Interviewer: The binder covers a patch of hydrophobic strands, flanked by helices, on a GGDEF domain-containing protein from an unclassified Synechococcus.

The target is PFALRHQIPLHVLYLDLDGFKQINDRWGHWAGDQTLIQVARQLQAHVRQDDLVARLGGDEFALLVRGIPNSQILGLAERLRQAVQTLLVQAGTETISLSCSVGIASLLELGEGTDPQSLLAAADKALYQAKAEGGNRETLL

Our 78-residue starting minibinder is MSLLEIFARFIEKLLEAKSEEERRRARQEYLADLIELLVNDPDLVREEAKRYEEVMVKISLSDESEREFLREYREGRR

Co-folded model of the target and the binder:
Amino acid sequence: PFALRHQIPLHVLYLDLDGFKQINDRWGHWAGDQTLIQVARQLQAHVRQDDLVARLGGDEFALLVRGIPNSQILGLAERLRQAVQTLLVQAGTETISLSCSVGIASLLELGEGTDPQSLLAAADKALYQAKAEGGNRETLL
Amino acid sequence: MSLLEIFARFIEKLLEAKSEEERRRARQEYLADLIELLVNDPDLVREEAKRYEEVMVKISLSDESEREFLREYREGRR
């Protein structure tokens, strides 16, 4: 089976916008699309050029972060979550605010031999836990 | 495979998908491919980062932006 053999820190952060459906319902799909654009820009502003932000569809994003020590990844996730939480999106004369939930998985914490699918599954499980605990939080499993 | 090629394949699979399971599978394959590229060829990721970011923003705009990206990508335009 595939194994990630490199010893460089690698993390997956799944990010899901809390209550995005309600934004679409209240302000319409154009406002929702604008919200997603601004969230994507905020996420990109908080990562390095060696990192990747991926839009997965709907209200879900992933960040692939390389080279940050495991001891610092919760801090990064908190900064990403706070950047989204403080974002104010203009919708006509109204302002949209929101929060997000973040699930984190780190290659070195899962161990040698971890493949990409196992890493992604761990991040998804962490995201599920963050949402089950009420959202607007980051969880590392 | 290049970063933009991975992205293009992902968009093709999303537009062709007929079920949520197919969309979920496309997302998982996309991320796995990105992880492989980031681990094995970070210089290529860095070289393509700006262009990828520009097209990822278009994806956030509409399905029409996705179709336009594929048309331009297949034609090789700059």

How do they meet?

Designer: Binder helix 2 lies across target L56, L64 and L120, while helix 3 runs past target L52 and Q44. Every structure and effect here is predicted, and none comes from measurement. Each round mutates the baseline, our best binder so far.

Interviewer: Do I35A and L61F cost us any binding?

Designer: No, predicted binding holds, and the baseline stays. In helix 2, A35 gives up target L64, P116 and L120, touching only F2. The loop's F61 gains target R55, L56 and G57, so the effects may cancel.

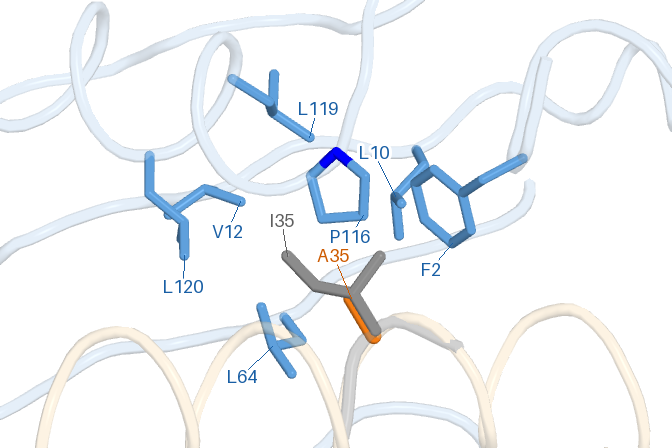
I35A near target F2, L64 and L120, with the old side chain gray, the new one orange and target residues blue. Throughout, dashed lines are the polar contacts of just the one model drawn; the text counts only contacts that most of the models share.

Interviewer: Tell me whether Q28I, Y30R and Y52F gain or lose affinity.

Designer: They lose a lot of predicted affinity. I28 reaches target L56, but R30 abandons that leucine and only grazes A54. Without its hydroxyl, F52 loses the hydrogen bond to target V53's backbone, along with packing against L52. The binder shifts.

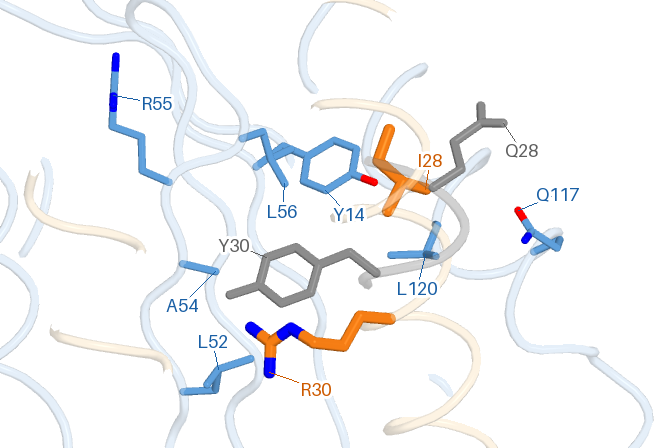
Y30R and Q28I near target A54 and L56.

Interviewer: Do L31K, V39Y and M56F strengthen binding?

Designer: No, predicted binding is far weaker, and no reliable arrangement emerges. Binder L31 normally nestles among target Y14, L56, A62 and L120, where burying a charge is probably costly. The bulkier Y39 and F56 could contribute too.

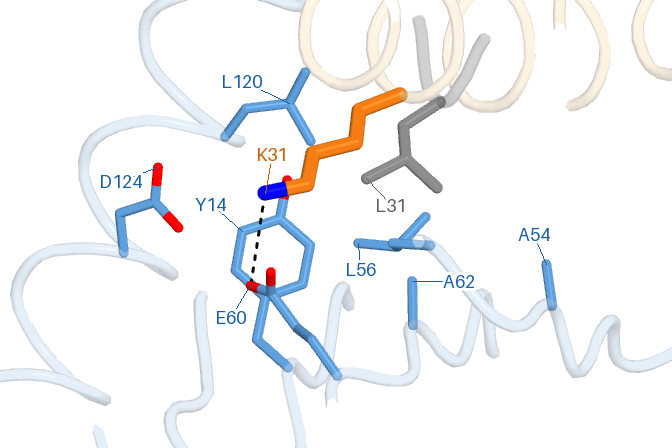
L31K with target Y14, L56, A62 and L120.

Interviewer: Could E53L and S60G weaken the interaction?

Designer: Yes, they likely weaken it greatly. Helix 3's position 53 trades target Q44 for L52, and the loop's G60 makes a backbone hydrogen bond to target R55. But the binder moves, pulling its Y30 off target A54 and L56.

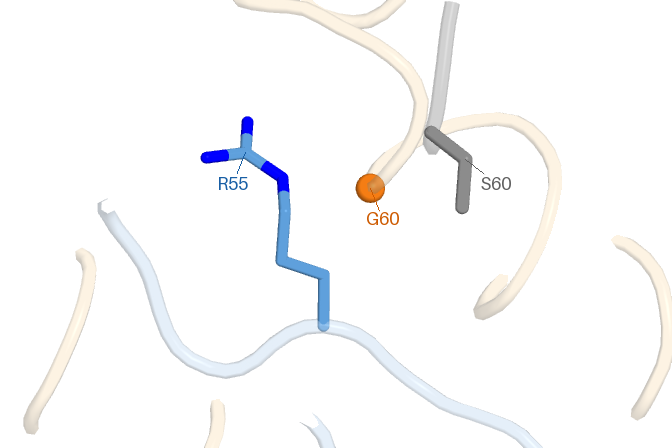
S60G beside target R55, with the old binder overlaid.

Interviewer: Do R27I, Q28T and E36L strengthen or weaken the complex?

Designer: Neither, in the prediction, so we keep the baseline. I27 and T28 touch target L56, and L36 retains P116. The binder shifts here too, though its R23 gains hydrogen bonds to the target backbone, perhaps offsetting lost packing.

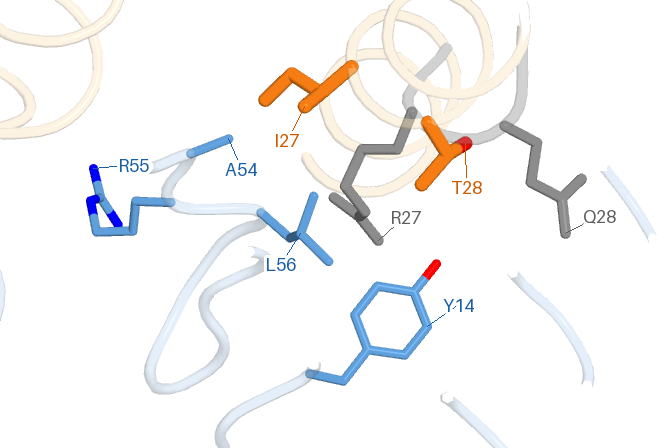
R27I and Q28T near target L56, with the old binder overlaid.

Interviewer: Is there a binding cost to Q28I, E53F and L61D?

Designer: Yes, a large predicted one. I28 and D61 merely brush the target. F53 leaves target Q44 for D50, D51 and L52, in a displaced arrangement that costs binder Y30 its packing. No single mutation can be blamed.

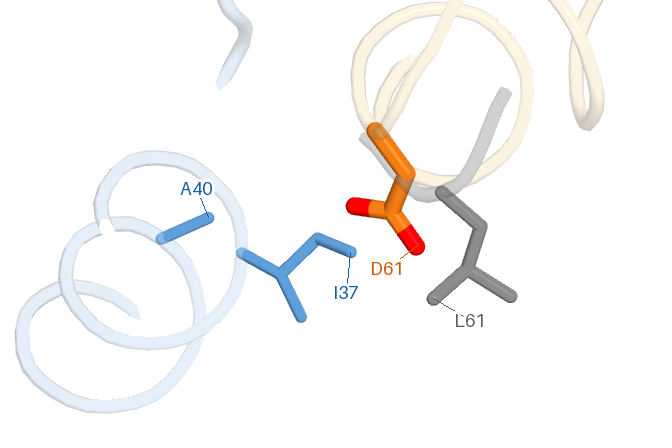
L61D near target I37 and A40, with the old binder overlaid.

Interviewer: Does affinity rise or fall with E36R, R51P and S65A?

Designer: Predicted affinity falls. R36 still meets target P116, and positions 51 and 65 make no lasting contact, yet the binder shifts. Proline may disturb helix 3, since it cannot donate a backbone hydrogen bond.

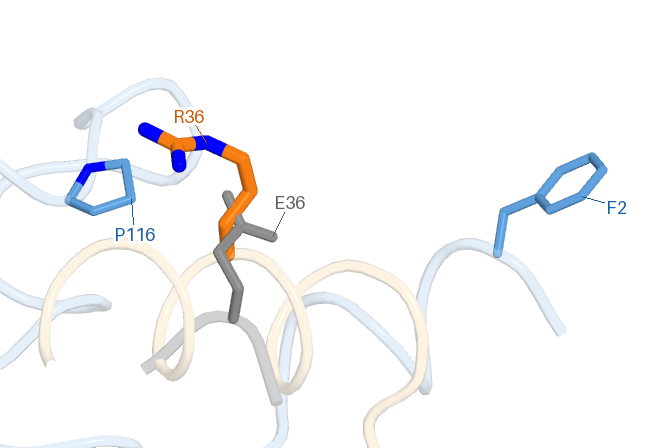
E36R near target F2 and P116.

Interviewer: Do Y30F and L31M tighten binding?

Designer: No, modelled binding is much weaker. F30 keeps target A54 and L56, while M31 keeps all of leucine's partners and adds target L64. Binder M56 loses target R55, but the contacts hardly explain so large a drop.

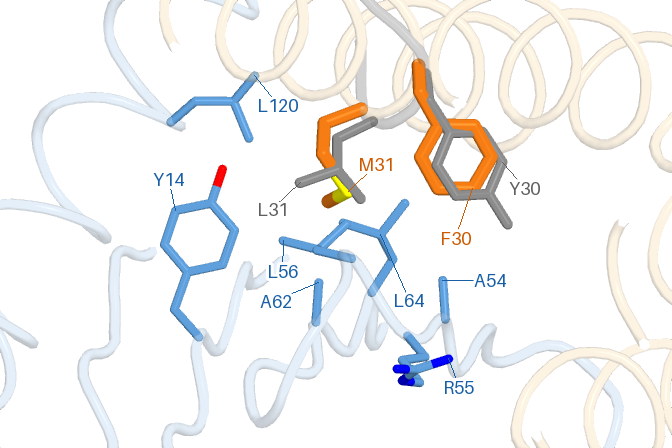
L31M and Y30F among target Y14, A54, L56 and L64.

Interviewer: Might Y30W, L31I and E53Q weaken the interaction?

Designer: Yes, a steep loss is expected. W30 adds target R55, and Q53 hydrogen-bonds to target Q44, but I31 loses target Y14 and A62. Isoleucine branches closer to the backbone than leucine and may fill that pocket poorly.

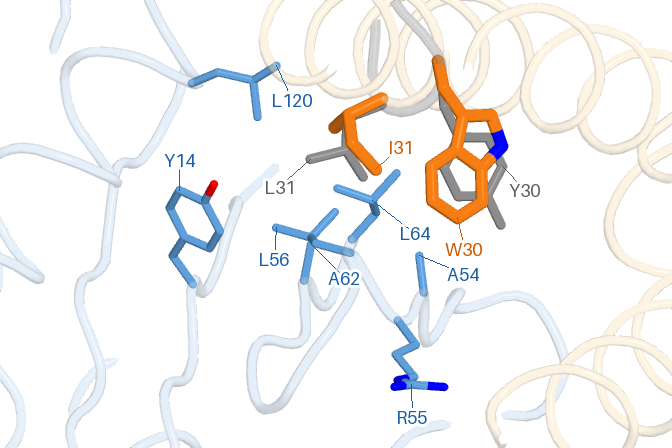
L31I and Y30W among target Y14, R55, L56 and A62.

Interviewer: Is the complex stronger or weaker with L37K and E53F?

Designer: Stronger, by prediction, and both enter the baseline. Where glutamate touched only target Q44, F53 covers A40, R41, Q44 and V53, a different site from its earlier one. A flat ring suits those small hydrophobic groups and long side-chain stems. K37 makes no lasting contact, so F53 is the likelier cause, though it isn't isolated.

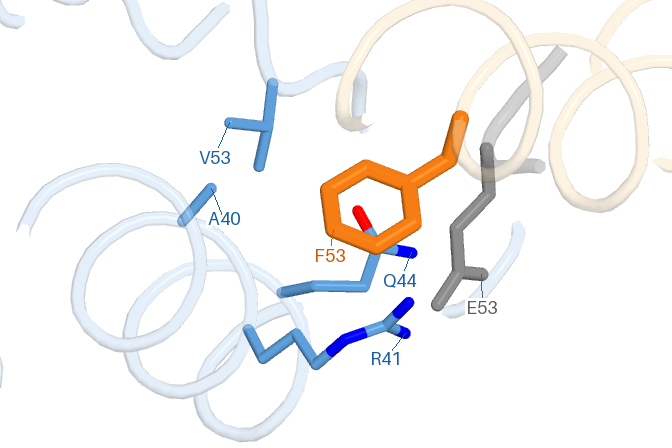
E53F with target A40, R41, Q44 and V53.

Interviewer: Do we sacrifice binding with Y30W, I59V and L61D?

Designer: No, predicted binding improves, and all three join the baseline. The larger W30 ring adds target R55 to A54 and L56, this time with binder L31 intact. V59 loses a backbone hydrogen bond to target R55, but binder V57 gains one. D61 trades packing on R55 for a hydrogen bond to target G58's backbone. The credit can't be divided.

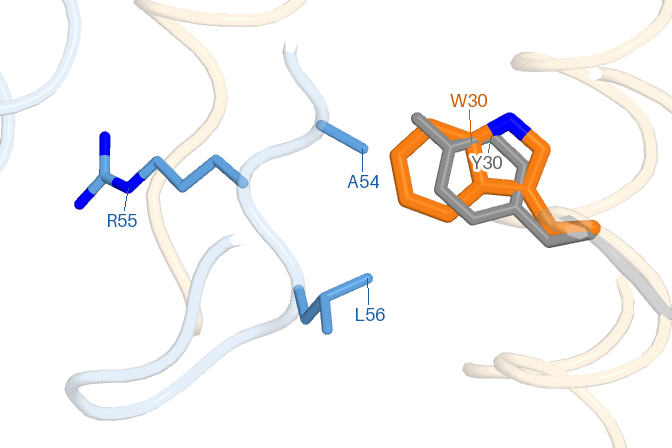
Y30W with target A54, R55 and L56.

Interviewer: Tell me which way L3I, I35T and P42R move affinity.

Designer: Sharply down, in the model. Helix 1's I3 keeps target L52, but T35 loses target F2, L64 and L120, and R42 loosens from the likewise positive target R66. Alanine at 35 was tolerated alongside L61F, so threonine's polarity or the accompanying mutations may matter more than size.

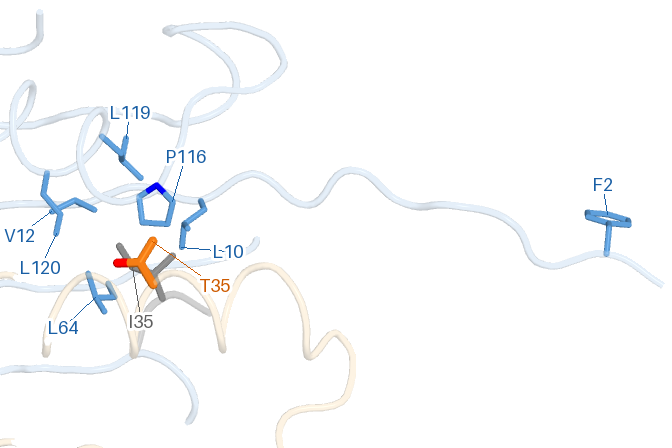
I35T near target F2, L64, P116 and L120.

Interviewer: Do R27Y, V45F and Y52I improve binding?

Designer: No, predicted binding drops greatly. Y27 adds a hydrogen bond to target L56's backbone, but I52 cannot keep tyrosine's bond to target V53. F45 loses target D50 and L52, perhaps because it is too bulky there.

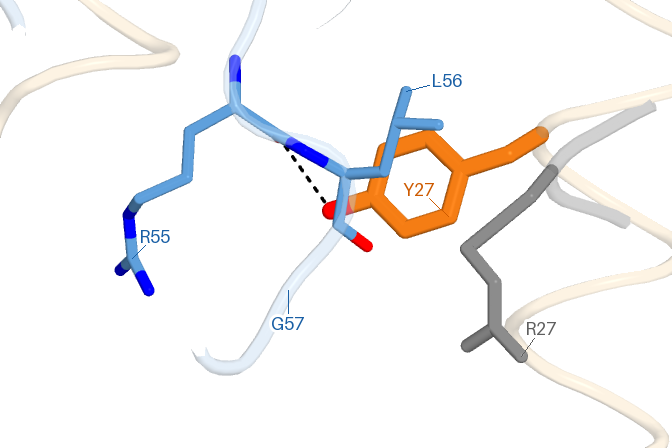
R27Y beside target R55, L56 and G57.

Interviewer: Could R46K and D61Y loosen the interaction?

Designer: Unlikely; it should stay similar, and the baseline stands. K46 loses the salt bridge to target D50 but also the proximity to positive R66. Y61 swaps a hydrogen bond to target G58's backbone for one to R55's and adds packing, plausibly an even trade.

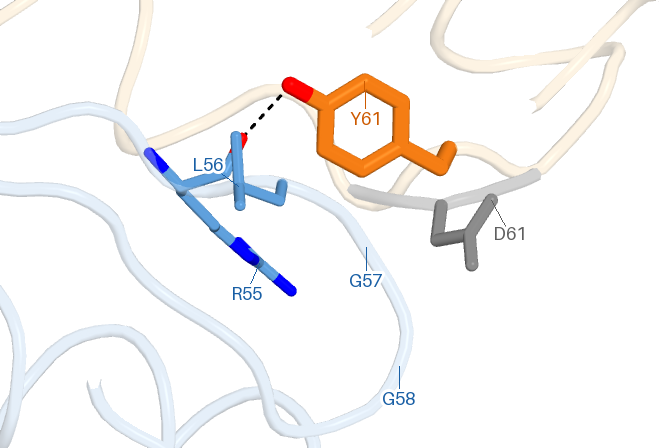
D61Y along target R55, L56, G57 and G58.

Interviewer: Do F53Q and S60P strengthen or weaken the complex?

Designer: They weaken it greatly in the prediction. Q53 retains only target Q44, and P60 loses serine's faint contacts. Binder E54's salt bridge to target R41 and binder V57's hold on target I37 and R55 also go, suggesting the ring supports its neighbors.

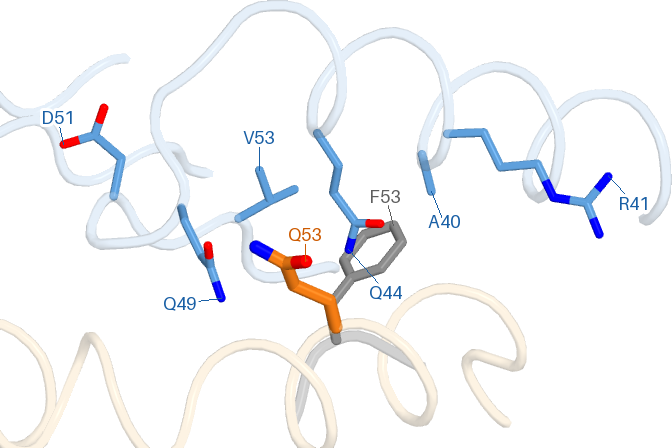
F53Q with target A40, R41, Q44 and V53.

Interviewer: Do R27V, E54K and M56K cost any binding?

Designer: Yes, much predicted binding is lost. V27 keeps target L56, but K54 forfeits the salt bridge to target R41, and K56 leaves target A54 and R55. The binder shifts, possibly because both lysines are repelled by those arginines.

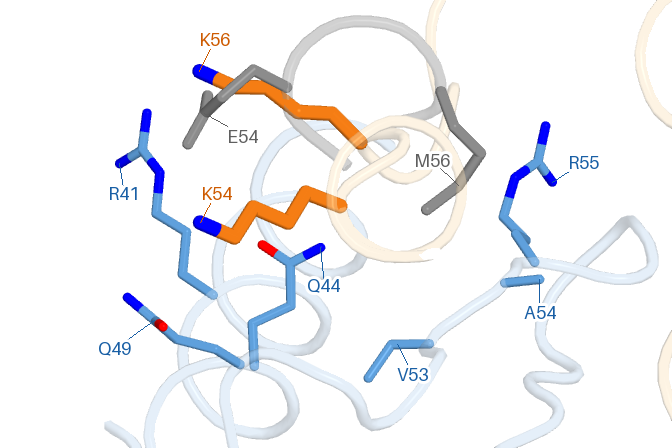
M56K and E54K near target R41, A54 and R55.

Interviewer: Do E29R, A32L and E36A gain or lose affinity?

Designer: They lose predicted affinity heavily. R29 makes no lasting contact, and A36 loosens from target P116. L32 presses on target P116, Q117 and L120, which alanine only skimmed. That bulk may wedge helix 2 aside, as binder W30 loses target R55 and L56.

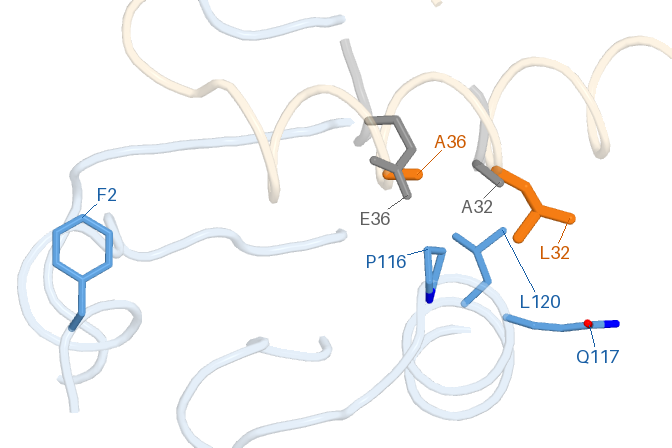
A32L and E36A near target P116, Q117 and L120.

Interviewer: Is binding stronger with E29Q, W30Y and V57I?

Designer: No, it is predicted to be far weaker. Q29 hydrogen-bonds to target Q117, but the binder moves, Y30 disengages, and I57 loses target I37 and the backbone bond to R55. Tyrosine packed well in earlier baselines, so that reversion alone may not explain this.

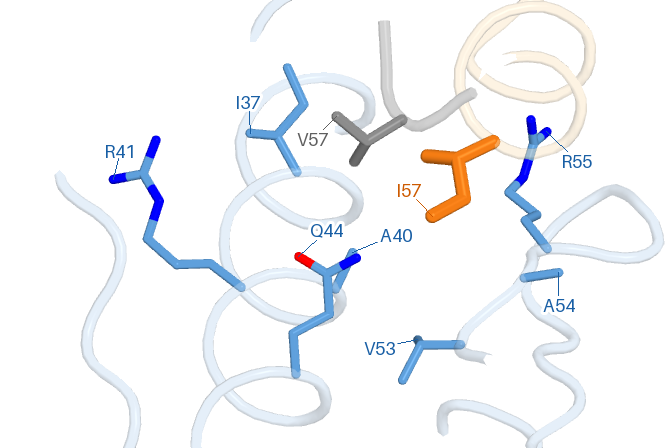
V57I near target I37, V53 and R55.

Interviewer: Could E36W and F53S weaken the interaction?

Designer: Yes, they likely weaken it. W36 moves from target P116 to F2, while little S53 only grazes target Q44. Binder E54 again loses its salt bridge to target R41, consistent with the ring's supporting role.

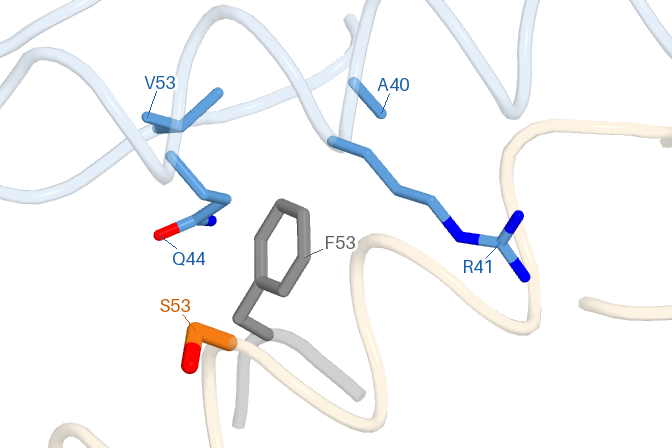
F53S with target A40, R41, Q44 and V53.

Interviewer: Which design comes out best overall?

Designer: The baseline carrying Y30W, L37K, E53F, I59V and L61D. It has a confidently modelled interface and far better predicted binding than the start.

Its sequence is MSLLEIFARFIEKLLEAKSEEERRRARQEWLADLIEKLVNDPDLVREEAKRYFEVMVKVSDSDESEREFLREYREGRR

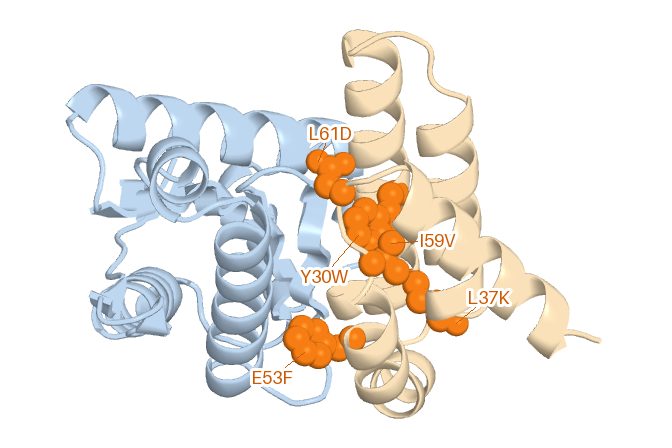
The final complex, with the target pale blue, the binder pale orange and mutated side chains as orange spheres.

Interviewer: So what does this target want from a binder?

Designer: The predictions favor a hydrophobic face on helix 2: a large aromatic at 30 over target A54, R55 and L56, leucine at 31 in the pocket beside target Y14, and L34, I35 and L38 around target L64. On helix 3, they favor phenylalanine at 53 against target A40, R41 and Q44, tyrosine at 52 bonding to target V53's backbone, an acid at 54 facing target R41, and valine at 57 beside target I37. Binder position 61 accepts varied chemistry.

Because mutations came in groups, the warnings are tentative. The predictions disfavor replacing binder L31, adding positive charge at 30, 54 or 56, enlarging 32 or 45, and putting proline at 51 or 60. They also discourage chasing new contacts that pull the binder off its existing hydrophobic packing.